The target is a Rap1a immunity protein domain-containing protein from Comamonas: MRAFQGTAALLVALFCGPHLHAQQITGNELYQWLSEAKSSQAGITSDGQQTNIARGYVLGVTETLVSSKIICIPDGITRDQILDIMPMMLHAQPQLRHLNANRLVASALHDVFPCKPK

The starting binder is a nanobody, numbered sequentially along its chain: QVQLVESGGGLVQAGGSLRLSCTASGRTDSLVQVAWFRQAPGKERDRVSAIYPKFDLTWYHDSVKGRFTISRDNAKNTVYLQMNSLKPEDTAVYYCAASRYNSGGPSDDYDYWGQGTQVTVSS

A model of the two together, with the target as the first chain:
Amino acid sequence: MRAFQGTAALLVALFCGPHLHAQQITGNELYQWLSEAKSSQAGITSDGQQTNIARGYVLGVTETLVSSKIICIPDGITRDQILDIMPMMLHAQPQLRHLNANRLVASALHDVFPCKPK
Amino acid sequence: QVQLVESGGGLVQAGGSLRLSCTASGRTDSLVQVAWFRQAPGKERDRVSAIYPKFDLTWYHDSVKGRFTISRDNAKNTVYLQMNSLKPEDTAVYYCAASRYNSGGPSDDYDYWGQGTQVTVSS
């Protein structure tokens, strides 16, 4: 009565890639990536990949704020106008750039688009 | 309390220009939007243009894009509507309105109103 256990030692190579850190984007990254988009429009070099990520981030936070009724954007305000708010605010307030980008987006958009109280 | 006073209306020939002014007084620091409305005889009051003072964002009704320009002079608490290439269909009473909140639709979303200024465009 002998179990054949010598072949059950399968060496599973643990392919742990580097742990992805749950890193919050700050106003510093957001400002840099959105300002590179403006530089690209002026003919200066840019990283299009990070610029597109930054745009998607701002618009994603914006849509969450709208659907949660935290902000109210009137008809006719374009996505490009919303995207332009962030580099203007971050340029004007460099002392805030270290804060989490989602907080900065929410604060800037709420200052412009507060909903009417019920 | 905010008070709004319009000026700059009048009679002008088609193709001409006018500049409307809206001067605000009182507690203007709470305003998030200033808008121009117009009401032609027998029509509803329609929003023509708006400015959002925080970042000077602007909005225009499609019927006036490229012809009208809204602007602000913060030192004078004044919002301007520069109206170029005027057409007879631009004939209306023009109203300045302001809001502490953002609702970009019906006129009853605006807290403060001026008395209006007549614009008449002759053919």
């Amino acid at each position: 009565m002998r179990a054949f256990q010598g072949t059950a030692a399968l060496l599973v190579a643990l392919f742990c890639g580097p742990h992805l850190h749950a890193q919050q984007i700050t106003g510093n990254e957001l400002y840099q990536w959105l300002s590179e988009a403006k530089s690209s429009q002026a003919g200066i070099t840019s990283d299009g990949q990070q610029t597109n990520i930054a745009r998607g981030y701002v618009l994603g936070v914006t849509e969450t704020l709208v659907s949660s009724k935290i902000i109210c954007i009137p008809d006719g305000i374009t996505r490009d106008q919303i995207l332009d708010i962030m580099p203007m605010m971050l340029h004007a307030q460099p002392q805030l750039r270290h804060l989490n980008a989602n907080r900065l987006v929410a604060s800037a958009l709420h200052d412009v688009f507060p909903c009417k109280p019920k | 309390q905010v008070q709004l006073v319009e000026s700059g209306g009048g009679l002008v020939q088609a193709g001409g220009s006018l500049r409307l002014s809206c001067t605000a007084s009182g507690r203007t620091d709470s305003l998030v939007q200033v808008a121009w409305f117009r009401q032609a005889p027998g029509k509803e009051r329609d929003r023509v243009s708006a400015i959002y003072p925080k970042f000077d964002l602007t909005w225009y009704h499609d019927s006036v894009k490229g012809r009208f320009t809204i602007s602000r002079d913060n030192a004078k608490n004044t919002v301007y509507l520069q109206m170029n290439s005027l057409k007879p269909e631009d004939t209306a009473v023009y109203y300045c309105a302001a809001s502490r909140y953002n609702s970009g639709g019906p006129s009853d979303d605006y807290d403060y109103w001026g008395q209006g200024t007549q614009v008449t465009v002759s053919s």

All structures and binding outcomes here are computed, and none has been measured in an experiment.

The binder's Tyr52, in CDR2, packs against the target's Pro74, Ile77, Val112 and Phe113, while its Lys54 touches Val112 and forms a salt bridge with Asp111. Is it true that a candidate with methionine in place of Tyr52 and valine in place of Lys54 would outperform the starting design, our first reference?

No, it is predicted to underperform by a wide margin, and no reliable pose emerges. Losing an aromatic ring and a charge pair could each be costly, but their effects cannot be separated here.

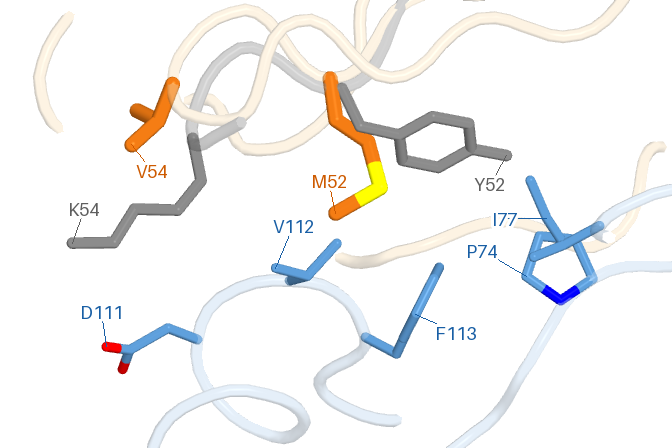
Methionine 52 and valine 54 are overlaid on the earlier pose near the target's Pro74, Ile77 and Asp111 to Phe113, with old side chains gray, new ones orange and target residues blue. Throughout, dashed lines are the polar contacts of just the one model drawn; a bond that most other predictions lack is treated as absent in the text.

Gly104, in the binder's CDR3, only grazes the target's Pro74. With tyrosine in its place, would the binder hold on more firmly?

No, much less firmly, according to the prediction. The model finds no convincing placement for it. A large ring may be hard to fit where there was no side chain, or the loop may need glycine's flexibility.

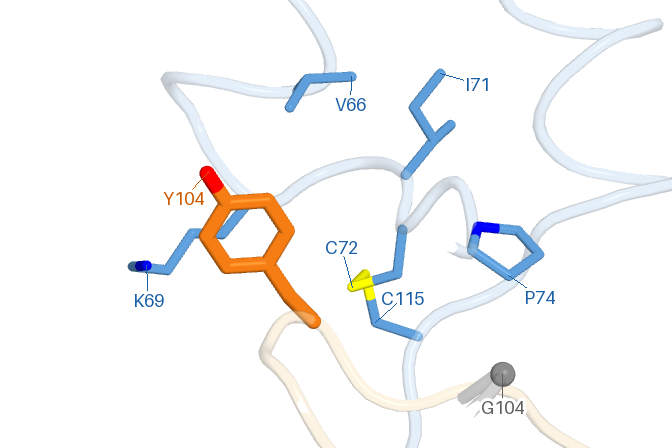
Tyrosine in place of Gly104 is overlaid on the earlier pose near the target's Val66, Cys72 and Pro74.

The binder's Tyr101, also in CDR3, lies against the target's Cys115, Lys116 and Pro117. Is a candidate with glycine there expected to keep, gain or lose binding?

It is expected to lose binding, and its pose is uncertain. Glycine probably leaves bare the stretch of target loop that the ring covered.

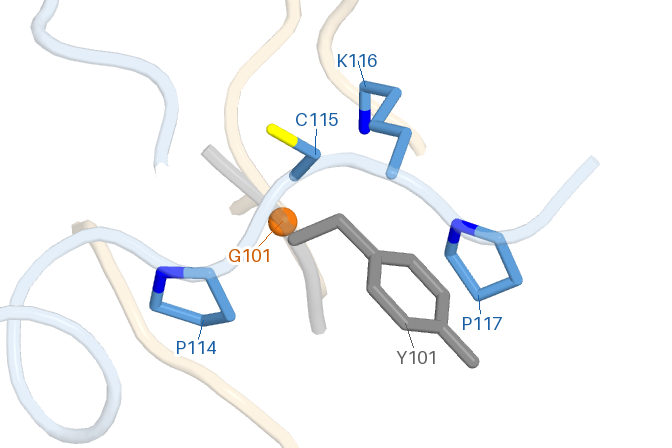
Glycine in place of Tyr101 is shown with the target's Pro114 to Pro117.

Near Tyr52 and its hydrophobic partners, the binder's Leu57 rests on Ile85 in a target helix. What does arginine in place of Tyr52, together with isoleucine in place of Leu57, do to affinity?

It lowers predicted affinity sharply, leaving no dependable pose. Arginine is the likelier culprit, since it brings a charge to a nonpolar patch, though this pair of edits cannot prove it.

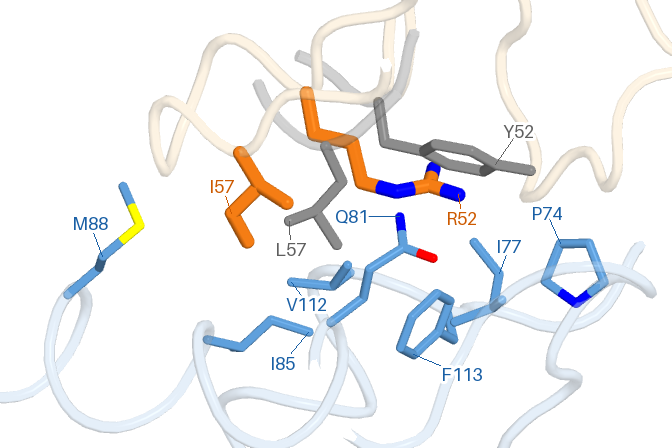
Arginine 52 and isoleucine 57 are shown with target residues including Pro74, Ile77, Ile85 and Phe113.

The binder's Trp59, in CDR2, lies against the target's Gly76. True or false: would tyrosine in place of Trp59 beat the reference?

True, it is predicted to bind better, and this candidate becomes the reference. Tyrosine still covers Gly76, and the binder's Arg47 gains a hydrogen bond to the backbone of the target's Asp75. In this setting, the smaller ring may let that target loop settle closer.

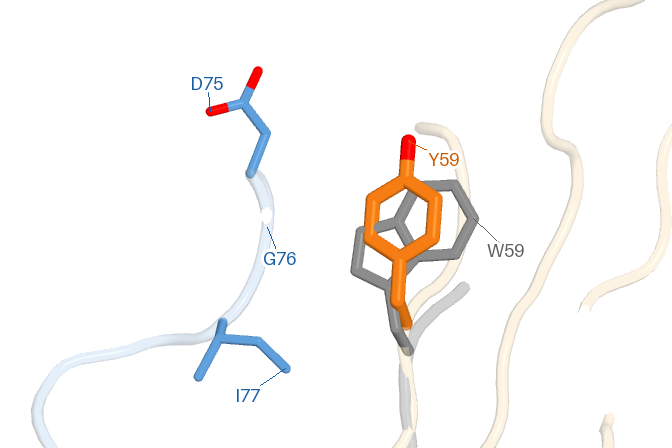
Tyrosine in place of Trp59 is shown beside the target's Asp75, Gly76 and Ile77.

In the new reference, the binder's Tyr52 packs only on the target's Pro74 and Ile77. Would tryptophan in its place give a firmer hold?

Yes, the modelled hold is firmer, and the edit is carried forward alongside Tyr59. Trp52 keeps those contacts and also reaches Val112 and Phe113. Its broader ring seems to span the hydrophobic patch more fully, which fits the poor showing of candidates with methionine or arginine here.

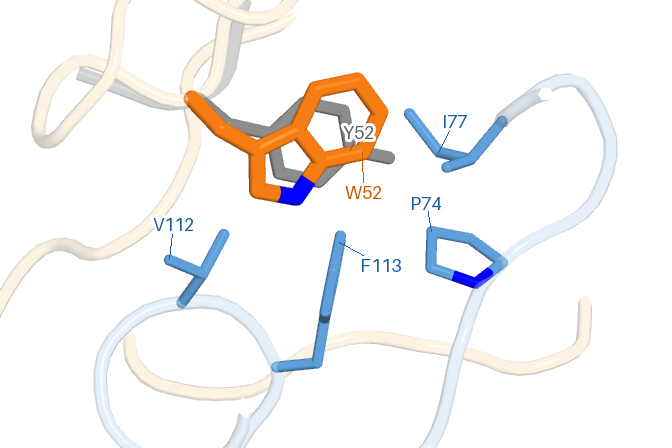
Tryptophan in place of Tyr52 is shown with the target's Pro74, Ile77, Val112 and Phe113.

The binder's Asp56, in CDR2, makes no lasting contact with the target. Should we expect glycine in its place to keep, gain or lose binding?

Predicted binding stays about the same, so the reference is unchanged. Glycine makes no lasting contact either, and the loop apparently tolerates it in this context.

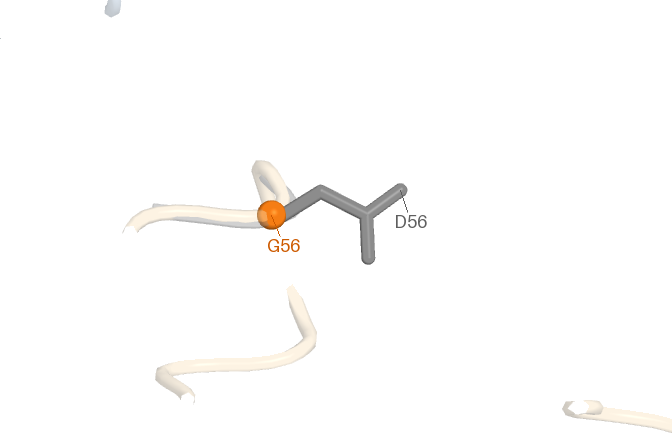
Glycine in place of Asp56 is shown with no target residue close enough to draw.

The binder's Tyr101 now lies along the target from Pro114 to Pro117. What does glycine in its place do to this reference's affinity?

It lowers the computed affinity. Gly101 merely brushes Pro114, Cys115 and Lys116. The binder's Asn102 gains hydrogen bonds to the backbone of Pro114 and Lys116 but loses one to Val112, and its Leu57 shifts from Ile85 to Gln81. The new bonds apparently cannot make up for the ring's packing.

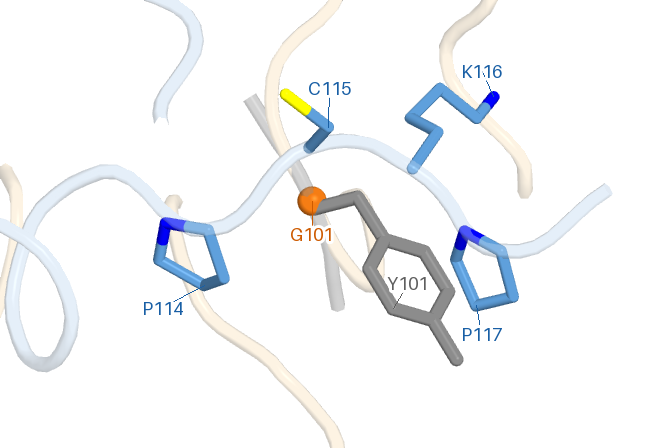
Glycine in place of Tyr101 is shown beside the target's Pro114, Cys115, Lys116 and Pro117.

While Tyr101 covers that loop, the binder's Gly104 skims the target's Asp75. Is it true that glycine in place of Tyr101 plus tyrosine in place of Gly104 would outperform the reference?

No, the candidate is predicted to fall far behind, with no trustworthy pose. Each edit has already hurt alone, and a ring at 104 seems to be no substitute for one at 101.

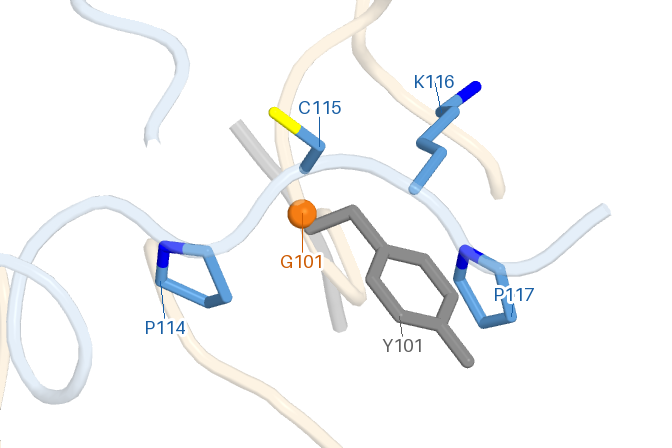
Glycine in place of Tyr101, one of this candidate's edits, is shown with the target's Pro114 to Pro117.

In CDR3, the binder's Ser103 lightly touches the target's Pro74. Its Asp109, which paired with the target's Lys116 at the start, has no steady partner in this reference. With alanine in place of Ser103 and glutamate in place of Asp109, would the binder grip more firmly?

No, the predicted grip is far weaker, and no pose can be assigned with confidence. The contacts do not explain so large a loss from such mild edits. Either residue might help shape the loop.

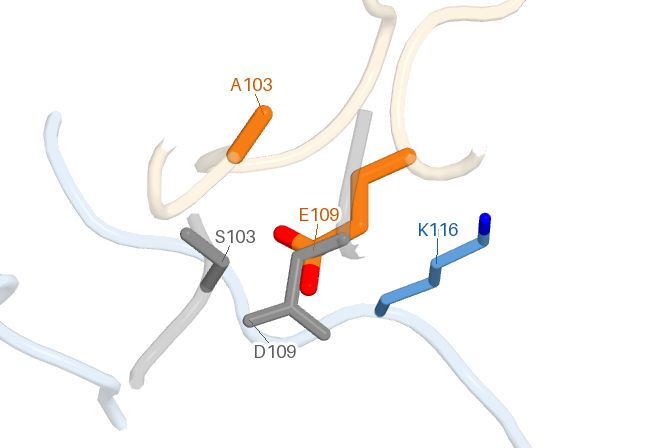
Alanine 103 and glutamate 109 are shown with the target's Lys116.

The binder's Gly104 still just skims the target's Asp75. Is tyrosine in its place, as the only edit to this reference, expected to keep, gain or lose binding?

It is expected to lose binding. Tyr104 does find a partner in the target's Val66, but that contact probably fails to repay the cost of fitting a bulky residue into the loop.

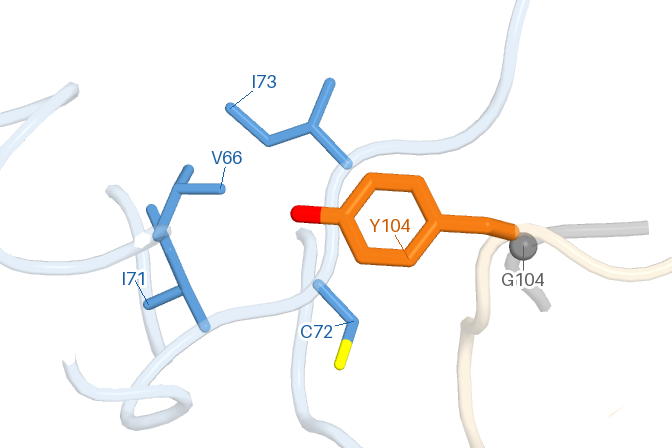
Tyrosine in place of Gly104 is shown near the target's Val66, Ile71, Cys72 and Ile73.

The binder's Leu57 now touches the target's Ile85 and Phe113, and its Tyr59 covers Gly76. What does isoleucine in place of Leu57, with tryptophan in place of Tyr59, do to affinity?

It raises predicted affinity, and this candidate, still carrying Trp52, becomes the reference. Ile57 keeps leucine's partners and adds Gln81, while Trp59 covers Gly76. The binder's Lys54 gains packing on Asp111, and Arg47 loses its bond to Asp75. Isoleucine's branching may suit the helix surface, but neither edit is tested alone in this setting, so the credit belongs to the pair.

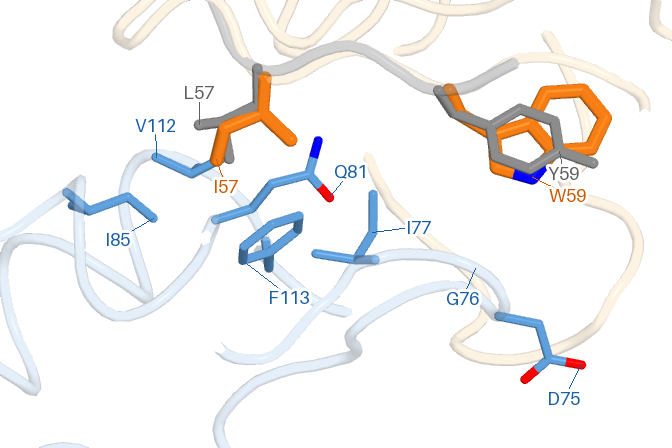
Isoleucine 57 and tryptophan 59 are shown with target residues including Gly76, Gln81, Ile85 and Phe113.

The binder's Asp56 remains without a steady target contact. True or false: would glycine in its place outperform the new reference?

False, this time it is predicted to underperform. Gly56 has no steady contact either, but the binder's Asn102 trades its hydrogen bond to the backbone of Val112 for one to Cys72, and stops packing on Cys72. The link is unclear. Since the same edit was neutral earlier, extra flexibility may matter more beside Ile57 and Trp59.

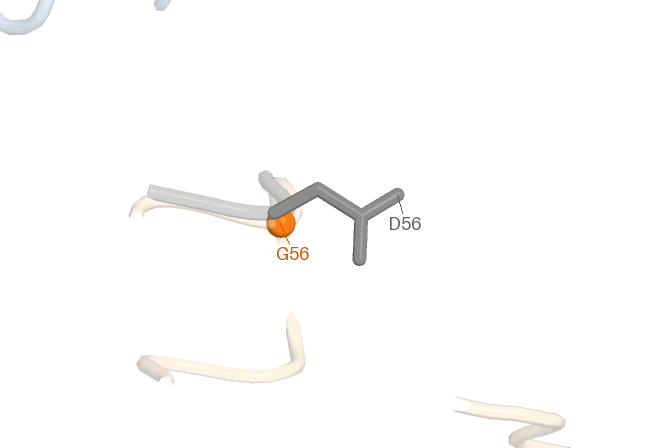
Glycine in place of Asp56 is shown without any nearby target residue.

The binder's Gly104 now brushes the target from Cys72 to Asp75, and its Asp108 grazes Pro74. Would tyrosine in place of Gly104 and glutamate in place of Asp108 make for a firmer hold?

No, the modelled hold is less firm. Tyr104 packs on Val66 and the longer Glu108 on Pro74, yet the extra contact brings no benefit. Tyrosine's earlier losses make it the likelier cause.

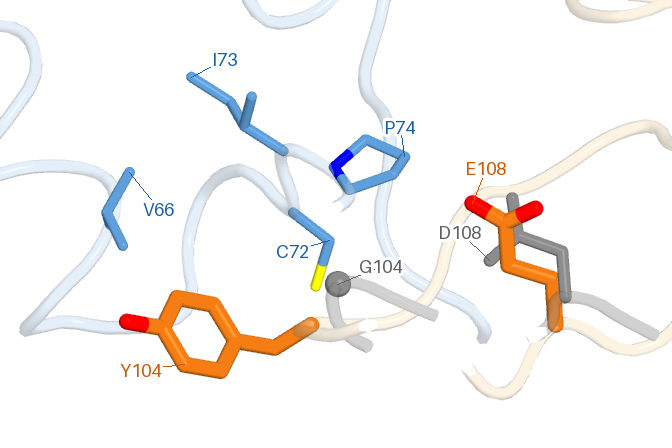
Tyrosine 104 and glutamate 108 are shown with the target's Val66, Cys72, Ile73 and Pro74.

Suppose Asp108 stays, and only Gly104, with its light touch on that target loop, is replaced by tyrosine. Is this candidate expected to keep, gain or lose binding?

It is expected to lose binding, so tyrosine hurts even without the glutamate. The ring now packs on Cys72 and Pro74. Since it loses whichever partners it finds, the problem may lie in the shape it forces on CDR3.

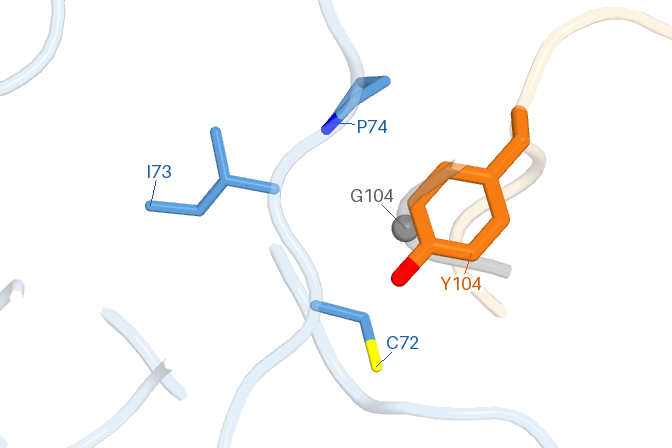
Tyrosine in place of Gly104 is shown near the target's Cys72, Ile73 and Pro74, with the old binder overlaid on the new pose.

The best design overall differs from the start by tryptophan in place of Tyr52 and isoleucine in place of Leu57, with position 59 back at tryptophan. It is predicted to bind far better than the starting nanobody, although confidence in its modelled interface is only moderate.

Its sequence is: QVQLVESGGGLVQAGGSLRLSCTASGRTDSLVQVAWFRQAPGKERDRVSAIWPKFDITWYHDSVKGRFTISRDNAKNTVYLQMNSLKPEDTAVYYCAASRYNSGGPSDDYDYWGQGTQVTVSS

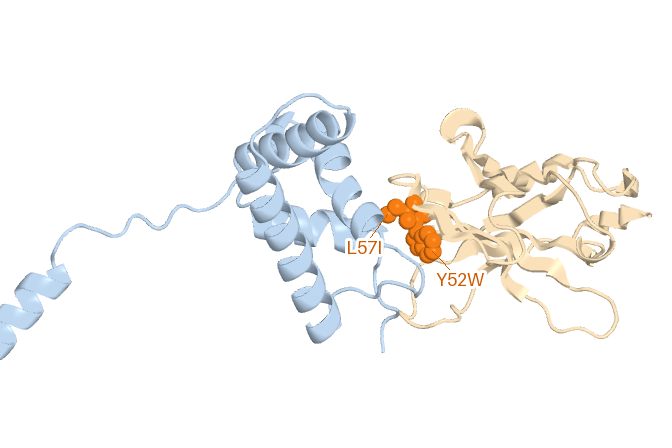
The final complex shows the target in pale blue and the binder in pale orange, with side chains that differ from the start as orange spheres.

What, then, does this target want from a binder? The predictions favor a broad aromatic ring at binder position 52, with tryptophan the best tried, over the target's Pro74, Ile77, Val112 and Phe113. Beside it, the best design sets hydrophobic Phe55 on Ile85, Met88, Met89 and Val112, and branched Ile57 on Gln81, Ile85 and Phe113. An aromatic residue at 59 covers Gly76, and the choice between tyrosine and tryptophan seems to depend on its neighbors.

The predictions also favor keeping the ring of Tyr101 along the target's Pro114 to Pro117, next to the binder's Val32 on Pro114. Polar contacts frame this packing, though none is tested alone: the binder's Lys54 and Asp109 form salt bridges with Asp111 and Lys116, Thr58 bonds through its backbone to Gln81, and Asn102 bonds to the backbone of Val112 and Pro114.

The predictions argue against glycine at 101, tyrosine at 104, and the combinations that put methionine or arginine at 52. They also favor leaving Asp56, Ser103 and Asp109 alone, since editing residues with little or no target contact can still weaken the modelled interface.